Researcher: The target is a DNA 3'-5' helicase from Boletales, possibly just one domain: MSSRQNVIPSIDEISATVYSTFRFQPCPWQIRSARAQLEAKDVITISPTGSGKTLCFWIPLLFHNRVMILITPLNILGDKNVDELKDINIPAICLKAKSATDKAFKDIAAAKYRVIIVSPERVLSDKRFDILWAN

The starting nanobody, numbered sequentially, is: QVQLQESGGGLVQPGGSLRLSCAASGSIYSILMMGWYRQDPGKGRELVALIFINGRINYAGSVKGRFTISRDNAKNTVYLEMSSLKPEDTAVYYCNALAALSPFIYGLFWGQGTQVTVSS

This is the structural model for those sequences.
């Protein structure tokens, strides 16, 4: 068994894994973006714009088990993105006013989600997020 | 990208004071949050203080009243004024920043750490 922590997948490995998971071939720029994200040591928070760019955010999730935190205006977030991730067995939560409960933060602390989607306004105002920045 | 450079650590006697600085440089659109964490050998990182672009500040209970965090937005620099230092404040202090690289892209960046030692 190989160590997941030390291996950046090749272009061919990314293409094959994307095809087996999503049944299409990624474009070269999508592969390059995903490799750059996998090479970074720090948590990368990327605000998605436009529907065609979300694959770049999802590809790294196929190759590591780290938590991804997406900070984005909620008017461009949709439950569709959470549902898409759940369809490929990647648990995700979008933290809105109604869903940003103490239970949700307990579940986050228990590592129940791979992807956490939140607005900048929530990050600025809700102290429960402050523990997320330690890693 | 974004680089964080800490300075101001050192050796100080109990009851003494230190001022830590952390300057962010690189291609920065804005900085949502800057803060300080510390780490004892063999333990996880502990929050010390955070300061947000809207002025909100969060101190760990163990340092509240003794430490003061501030930021200079023009210099993209955060400061930690530490007073009434105790031996249990001994640690490597790490600066971090949640920085926007564009209106839509954020990253979390860390400094390399600066040692603070409180000992007689």

All structures and binding outcomes here are computed, and none has been measured.

The first candidate changes the binder's leucine 50 to tyrosine, isoleucine 105 to valine and phenylalanine 109 to isoleucine. Leu50 rests on target Asp130, Ile105 on Ile46, and Phe109 grazes Asp42. Worth it?

Modeller: Probably not; binding is predicted to fall. The candidate cannot be placed reliably, so no single change can be blamed.

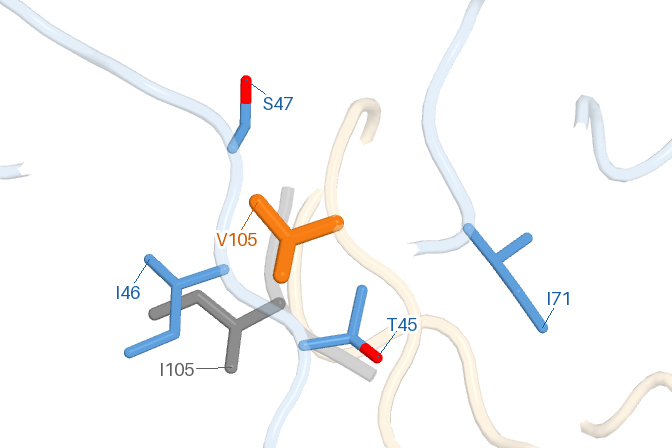
Isoleucine 105 to valine near target Thr45, Ile46 and Ser47, with the old side chain gray, the new orange and the target blue. Each close-up shows one of several predicted models, with close polar atoms joined by dashes; the text follows the consensus of the predictions, so the two can differ.

Researcher: Verdict on asparagine 58 to tyrosine? This CDR2 residue hydrogen-bonds to target Asp130.

Modeller: Detrimental, by prediction. The pose is uncertain, but a bulky ring may be unable to reproduce the small amide's bond.

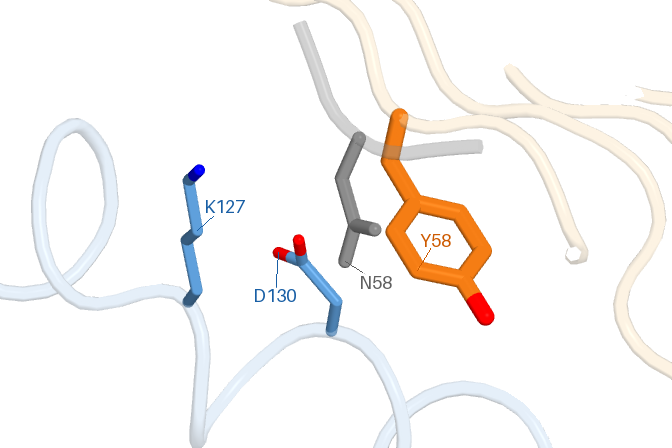
Asparagine 58 to tyrosine near target Lys127 and Asp130.

Researcher: Rank phenylalanine 52 to isoleucine, phenylalanine 104 to leucine and leucine 108 to phenylalanine against the parent. Phe52 lies against target Leu124 and Asp130. In CDR3, Phe104 and Leu108 pair backbones with target Ser47 and Val43, and Leu108 also touches Trp133.

Modeller: The parent is predicted to bind more strongly. No dependable pose emerges to explain why.

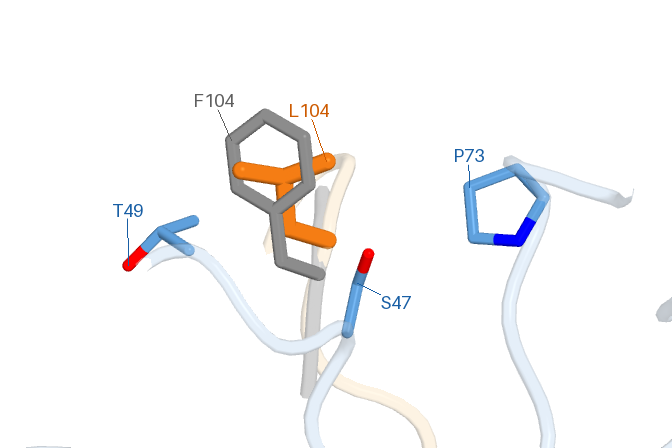
Phenylalanine 104 to leucine near target Ser47, Thr49 and Pro73.

Researcher: Does predicted binding rise with leucine 32 to glycine, asparagine 58 to aspartate and leucine 108 to lysine? Leu32, in CDR1, covers target Val123 and Leu124; Asn58 bonds to Asp130, and Leu108 meets Val43 and Trp133.

Modeller: No, predicted binding falls sharply, with no trustworthy pose. Plausibly, glycine gives up hydrophobic packing, aspartate repels target Asp130, and lysine brings charge to a nonpolar contact.

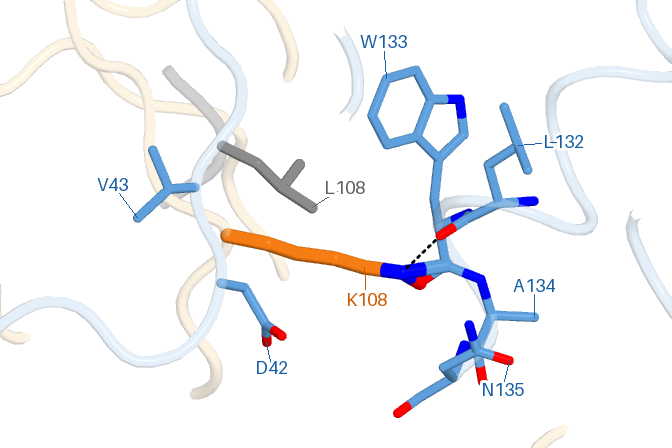
Leucine 108 to lysine near target Asp42, Val43 and Trp133.

Researcher: Are leucine 98 to glutamate, phenylalanine 104 to glycine and tyrosine 106 to arginine worthwhile? Leu98 touches target Ile71 and Trp133, Phe104 bonds to Ser47, and Tyr106 pairs backbones with Thr45 while covering it and Ile71.

Modeller: Probably not; a large loss is predicted. The placement is unresolved, though charges likely suit target Ile71 poorly, and glycine may loosen the loop.

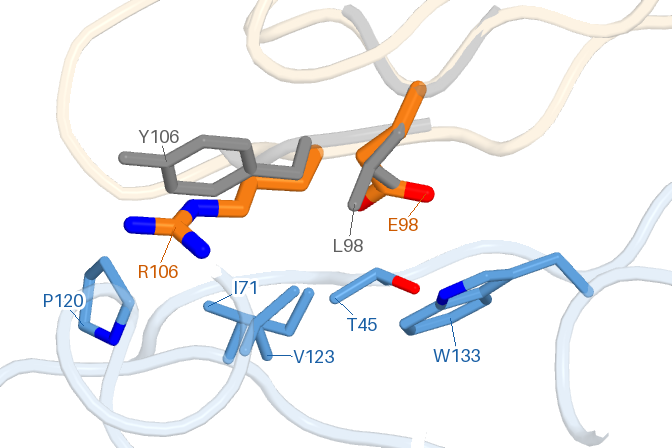
Tyrosine 106 to arginine and leucine 98 to glutamate, laid onto the parent's pose near target Thr45, Ile71 and Trp133.

Researcher: Your verdict on glycine 107 to tyrosine? This CDR3 glycine only brushes target Val43 and Thr45.

Modeller: Strongly beneficial in the prediction, so this becomes the parent. The pose shifts, and Tyr107 hydrogen-bonds to target His64 while lying against it, Arg66, Val67 and Met68. Binder Tyr37 gains bonds to the backbone of target Trp133 and Ala134, although Leu32 leaves Val123 and Leu124. The ring probably anchors the loop, offering a broad face and a hydroxyl where glycine has no side chain.

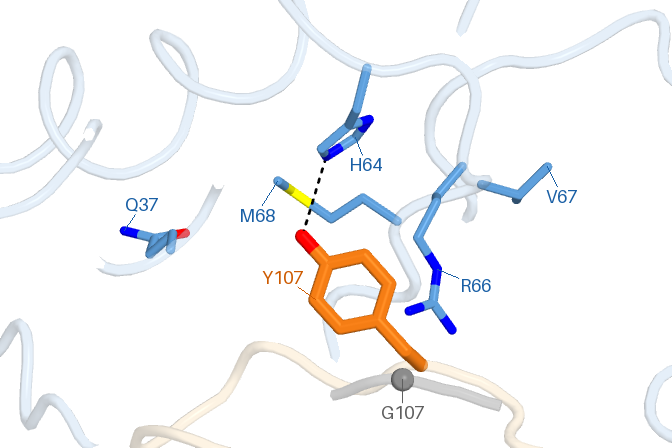
Glycine 107 to tyrosine near target His64, Arg66, Val67 and Met68, with the old binder laid onto the new pose.

Researcher: How do phenylalanine 52 to tyrosine, asparagine 58 to tyrosine and leucine 101 to valine rank against that parent? Phe52 contacts target Val123, Leu124, Asp130 and Trp133. Asn58 touches Lys127 and bonds to Asp130, while Leu101 has no lasting contact.

Modeller: The candidate is predicted to be stronger and is carried forward. Tyr52 stays on target Leu124 and hydrogen-bonds to Asp130 and Trp133, Val101 reaches Ala40, and Tyr58 just skims Asp130. Binder Tyr37 loses its recent bonds. The hydroxyl at 52 may supply the gain, particularly as Tyr58 alone was unfavorable in the starting design, but that remains an inference.

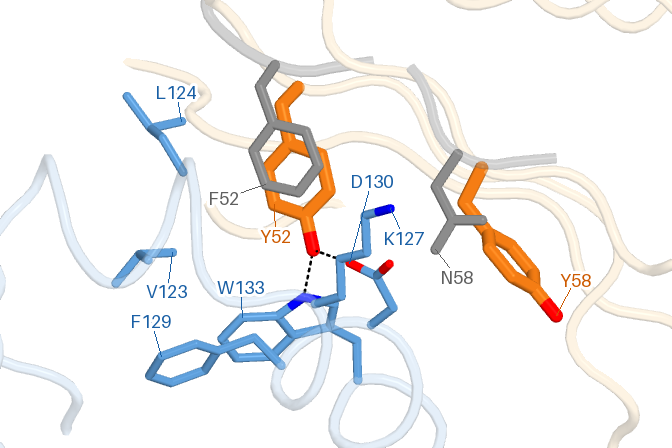
Phenylalanine 52 to tyrosine and asparagine 58 to tyrosine near target Leu124, Lys127, Asp130 and Trp133.

Researcher: Determine whether modelled binding rises after asparagine 54 to serine, isoleucine 105 to valine and tyrosine 107 to leucine. Asn54 touches target Leu124, Ile105 now sits on Phe57, Met68 and Leu70, and Tyr107 holds the His64 patch.

Modeller: No, it is predicted to drop steeply. Ser54 keeps target Leu124, but Val105 meets Thr45 and Phe57, and Leu107 moves to Val43 and Ile44. Binder Leu108 loses its backbone bond to target Arg66. Removing the tyrosine probably unseats CDR3, and the shorter valine may contribute.

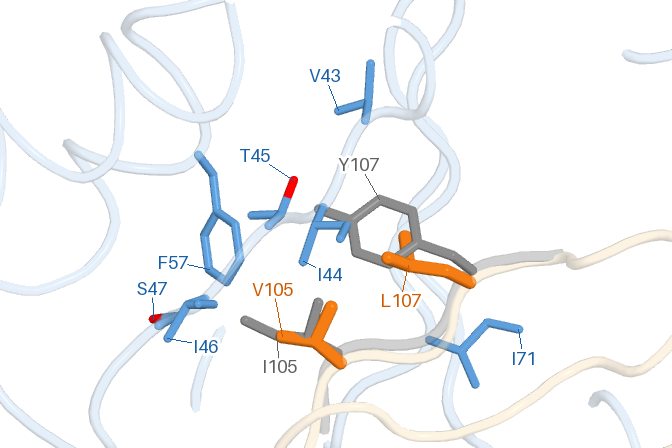
Tyrosine 107 to leucine and isoleucine 105 to valine near target Val43, Ile44, Thr45 and Phe57, with the old binder laid onto the new pose.

Researcher: Is phenylalanine 104 to aspartate worth making? Phe104 now pairs backbones with target Ile71 and touches Thr72.

Modeller: Not for binding; no real change is expected, and the parent stays. Asp104 gives up target Thr72 but keeps the backbone bond, suggesting the main chain matters more here than the ring.

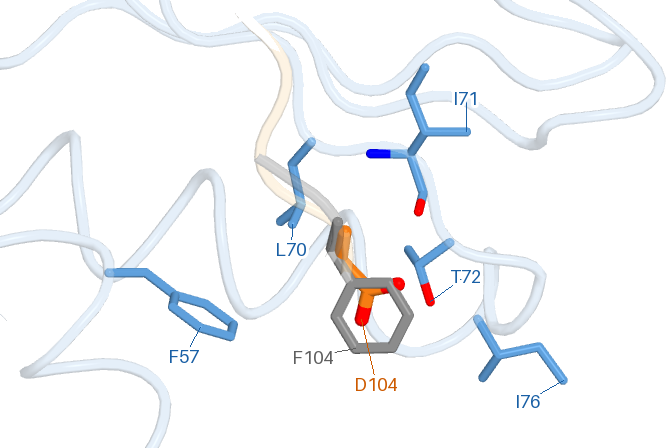
Phenylalanine 104 to aspartate near target Phe57, Ile71 and Thr72.

Researcher: And the verdict on leucine 108 to methionine? Leu108 bonds through its backbone to target Arg66 and leans on Trp133.

Modeller: Predicted neutral, so leucine remains. Methionine preserves both interactions, as seems reasonable for a similarly sized hydrophobic residue.

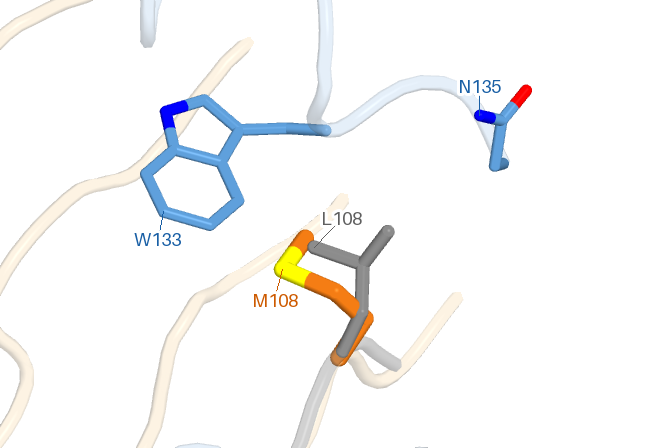
Leucine 108 to methionine near target Trp133 and Asn135.

Researcher: Which is predicted to bind more strongly, the parent or a candidate with tyrosine 29 to leucine, valine 101 to proline and tyrosine 107 to proline? Tyr29 touches target Asp42, Val101 touches Ala40, and Tyr107 spans His64 and Arg66 through Met68.

Modeller: The parent, according to the prediction. The pose shifts, Leu29 and Pro101 find no steady partners, and Pro107 lands on target Ile44 and Thr45. Binder Phe104 loses its bond to target Ile71. Proline lacks both the aromatic face and a backbone NH, so it may disturb the loop's alignment.

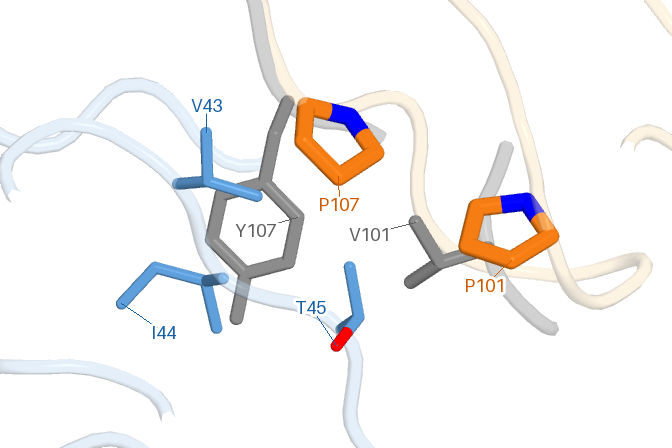
Tyrosine 107 to proline and valine 101 to proline near target Val43, Ile44 and Thr45, with the old binder laid onto the new pose.

Researcher: Is binding expected to increase with leucine 32 to glutamine, tyrosine 58 to isoleucine and proline 103 to alanine? Leu32 now contacts target Ile71, Val123 and Leu124. Tyr58 and Pro103 only graze Asp130 and Val43, respectively.

Modeller: Yes, it rises in the prediction, making this the parent. Gln32 keeps only target Ile71, Ile58 settles against Asp130, and Ala103 makes no persistent contact. Isoleucine may fit better than the ring, or alanine may relax CDR3, but the contacts do not clearly explain the gain.

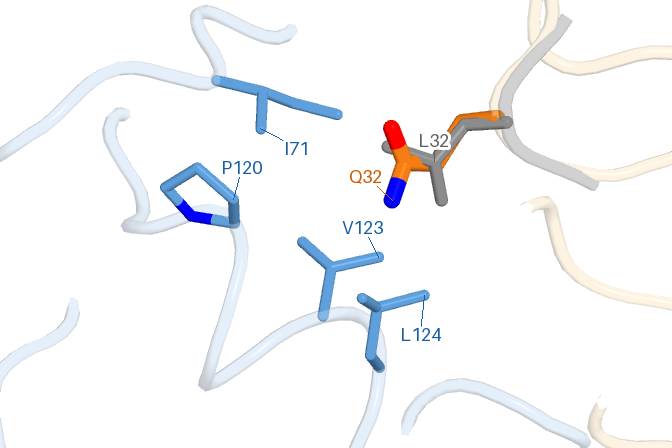
Leucine 32 to glutamine near target Ile71, Val123 and Leu124.

Researcher: Consider glutamine 32 to leucine, methionine 33 to lysine and phenylalanine 104 to aspartate. Gln32 touches target Ile71 and Met33 lies on Trp133. Phe104 bonds to Ile71 and now contacts Phe57, Thr72 and Ile76. Worth it?

Modeller: Probably not; binding is predicted to weaken greatly. Leu32 returns to target Val123 and Leu124, Lys33 stays on Trp133, and Asp104 retains only its backbone bond. Binder Asn96 loses its bond to target Trp133. Aspartate at 104 was tolerated in an earlier parent, so I suspect the lysine.

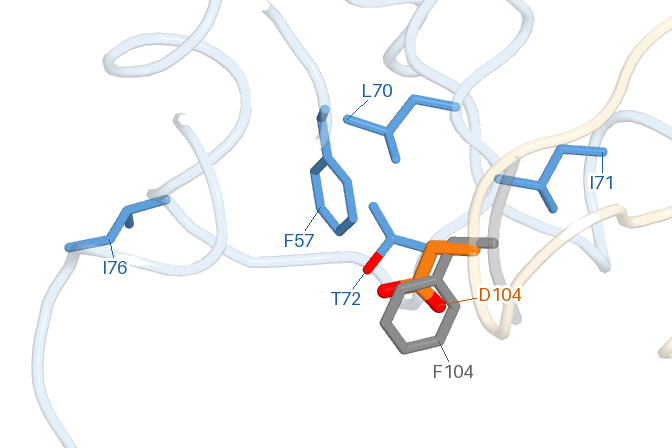
Phenylalanine 104 to aspartate near target Phe57, Ile71, Thr72 and Ile76.

Researcher: What is the verdict on leucine 108 to valine? Leu108 still engages target Arg66 and Trp133.

Modeller: Neutral, as modelled, and not adopted. Valine no longer reaches target Trp133 but holds the backbone bond to Arg66, so that side-chain packing seems dispensable.

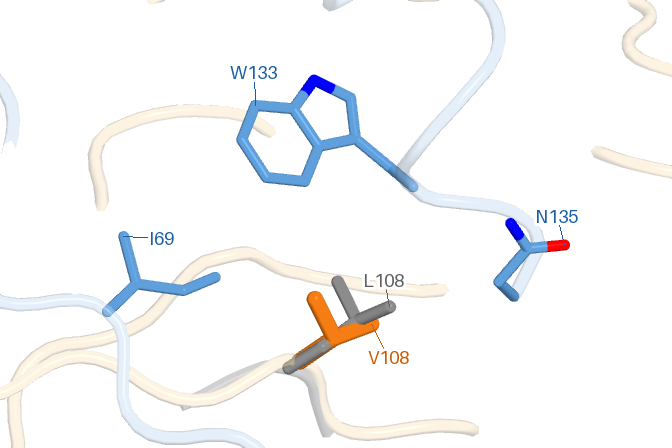
Leucine 108 to valine near target Ile69 and Trp133.

Researcher: Rank methionine 33 to lysine alone against the parent. This CDR1 methionine rests on target Trp133.

Modeller: The parent is predicted to bind far more strongly. Lys33 still touches target Trp133, so the likely cost is burying a charge where methionine was neutral. This change could by itself account for the loss in the earlier combination containing it.

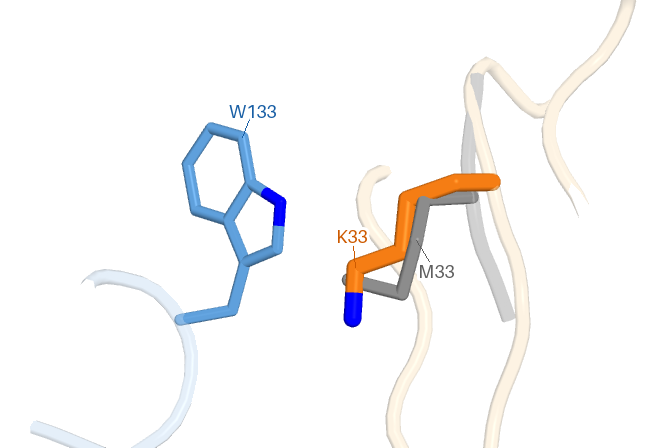
Methionine 33 to lysine beside target Trp133.

Researcher: Does computed binding rise after isoleucine 58 to leucine, leucine 98 to asparagine and tyrosine 107 to isoleucine? Ile58 contacts target Asp130, Leu98 contacts Trp133, and Tyr107 occupies the His64 patch.

Modeller: No, a large fall is predicted, and the pose is unreliable. Losing the tyrosine anchor and putting a polar amide beside target Trp133 are both plausible causes.

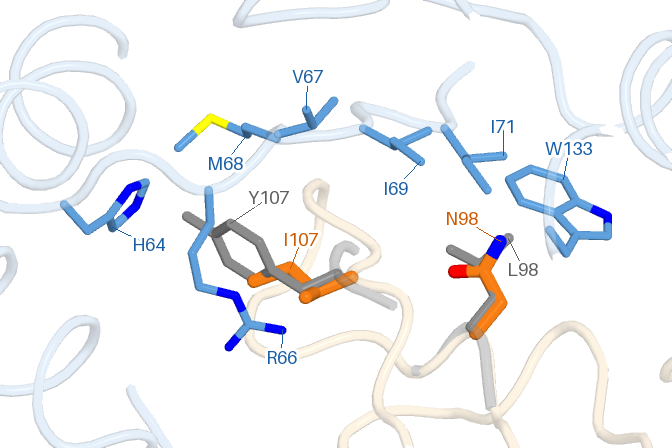
Tyrosine 107 to isoleucine and leucine 98 to asparagine, laid onto the parent's pose near target His64, Met68 and Trp133.

Researcher: Which design is best overall?

Modeller: The current parent, carrying Gln32, Tyr52, Ile58, Val101, Ala103 and Tyr107. It has a confidently modelled interface and is predicted to bind far better than the start. Its sequence is: QVQLQESGGGLVQPGGSLRLSCAASGSIYSIQMMGWYRQDPGKGRELVALIYINGRIIYAGSVKGRFTISRDNAKNTVYLEMSSLKPEDTAVYYCNALAAVSAFIYYLFWGQGTQVTVSS

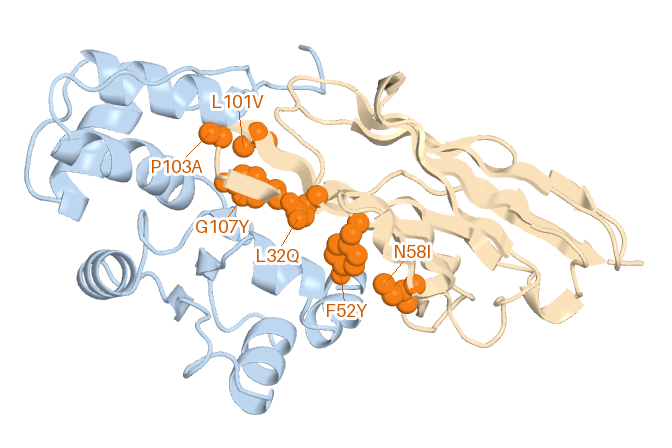
The final complex, with the target pale blue, the binder pale orange and side chains that differ from the start as orange spheres.

Researcher: What does this target want from a binder?

Modeller: The predictions favor a CDR3 running along the target's strand, with the backbones of binder positions 104, 106 and 108 bonded to target Ile71, Ile69 and Arg66. Tyr107 anchors it at target His64, and Ile105 supplies hydrophobic packing on Phe57, Met68 and Leu70. Position 108 accepts leucine, methionine or valine, and 104 tolerated aspartate in one parent.

Around target Trp133, they favor uncharged, hydrophobic side chains such as binder Met33 and Leu98. Near target Leu124 and Asp130, they favor Tyr52 for packing and hydrogen bonding, alongside Arg56's salt bridge to Asp130, though neither was tested alone.

Avoid lysine at binder position 33, and be wary of polar replacements at 98, shortening Ile105 or replacing Tyr107. Those latter warnings come from combined changes, but every such candidate is predicted to bind more weakly.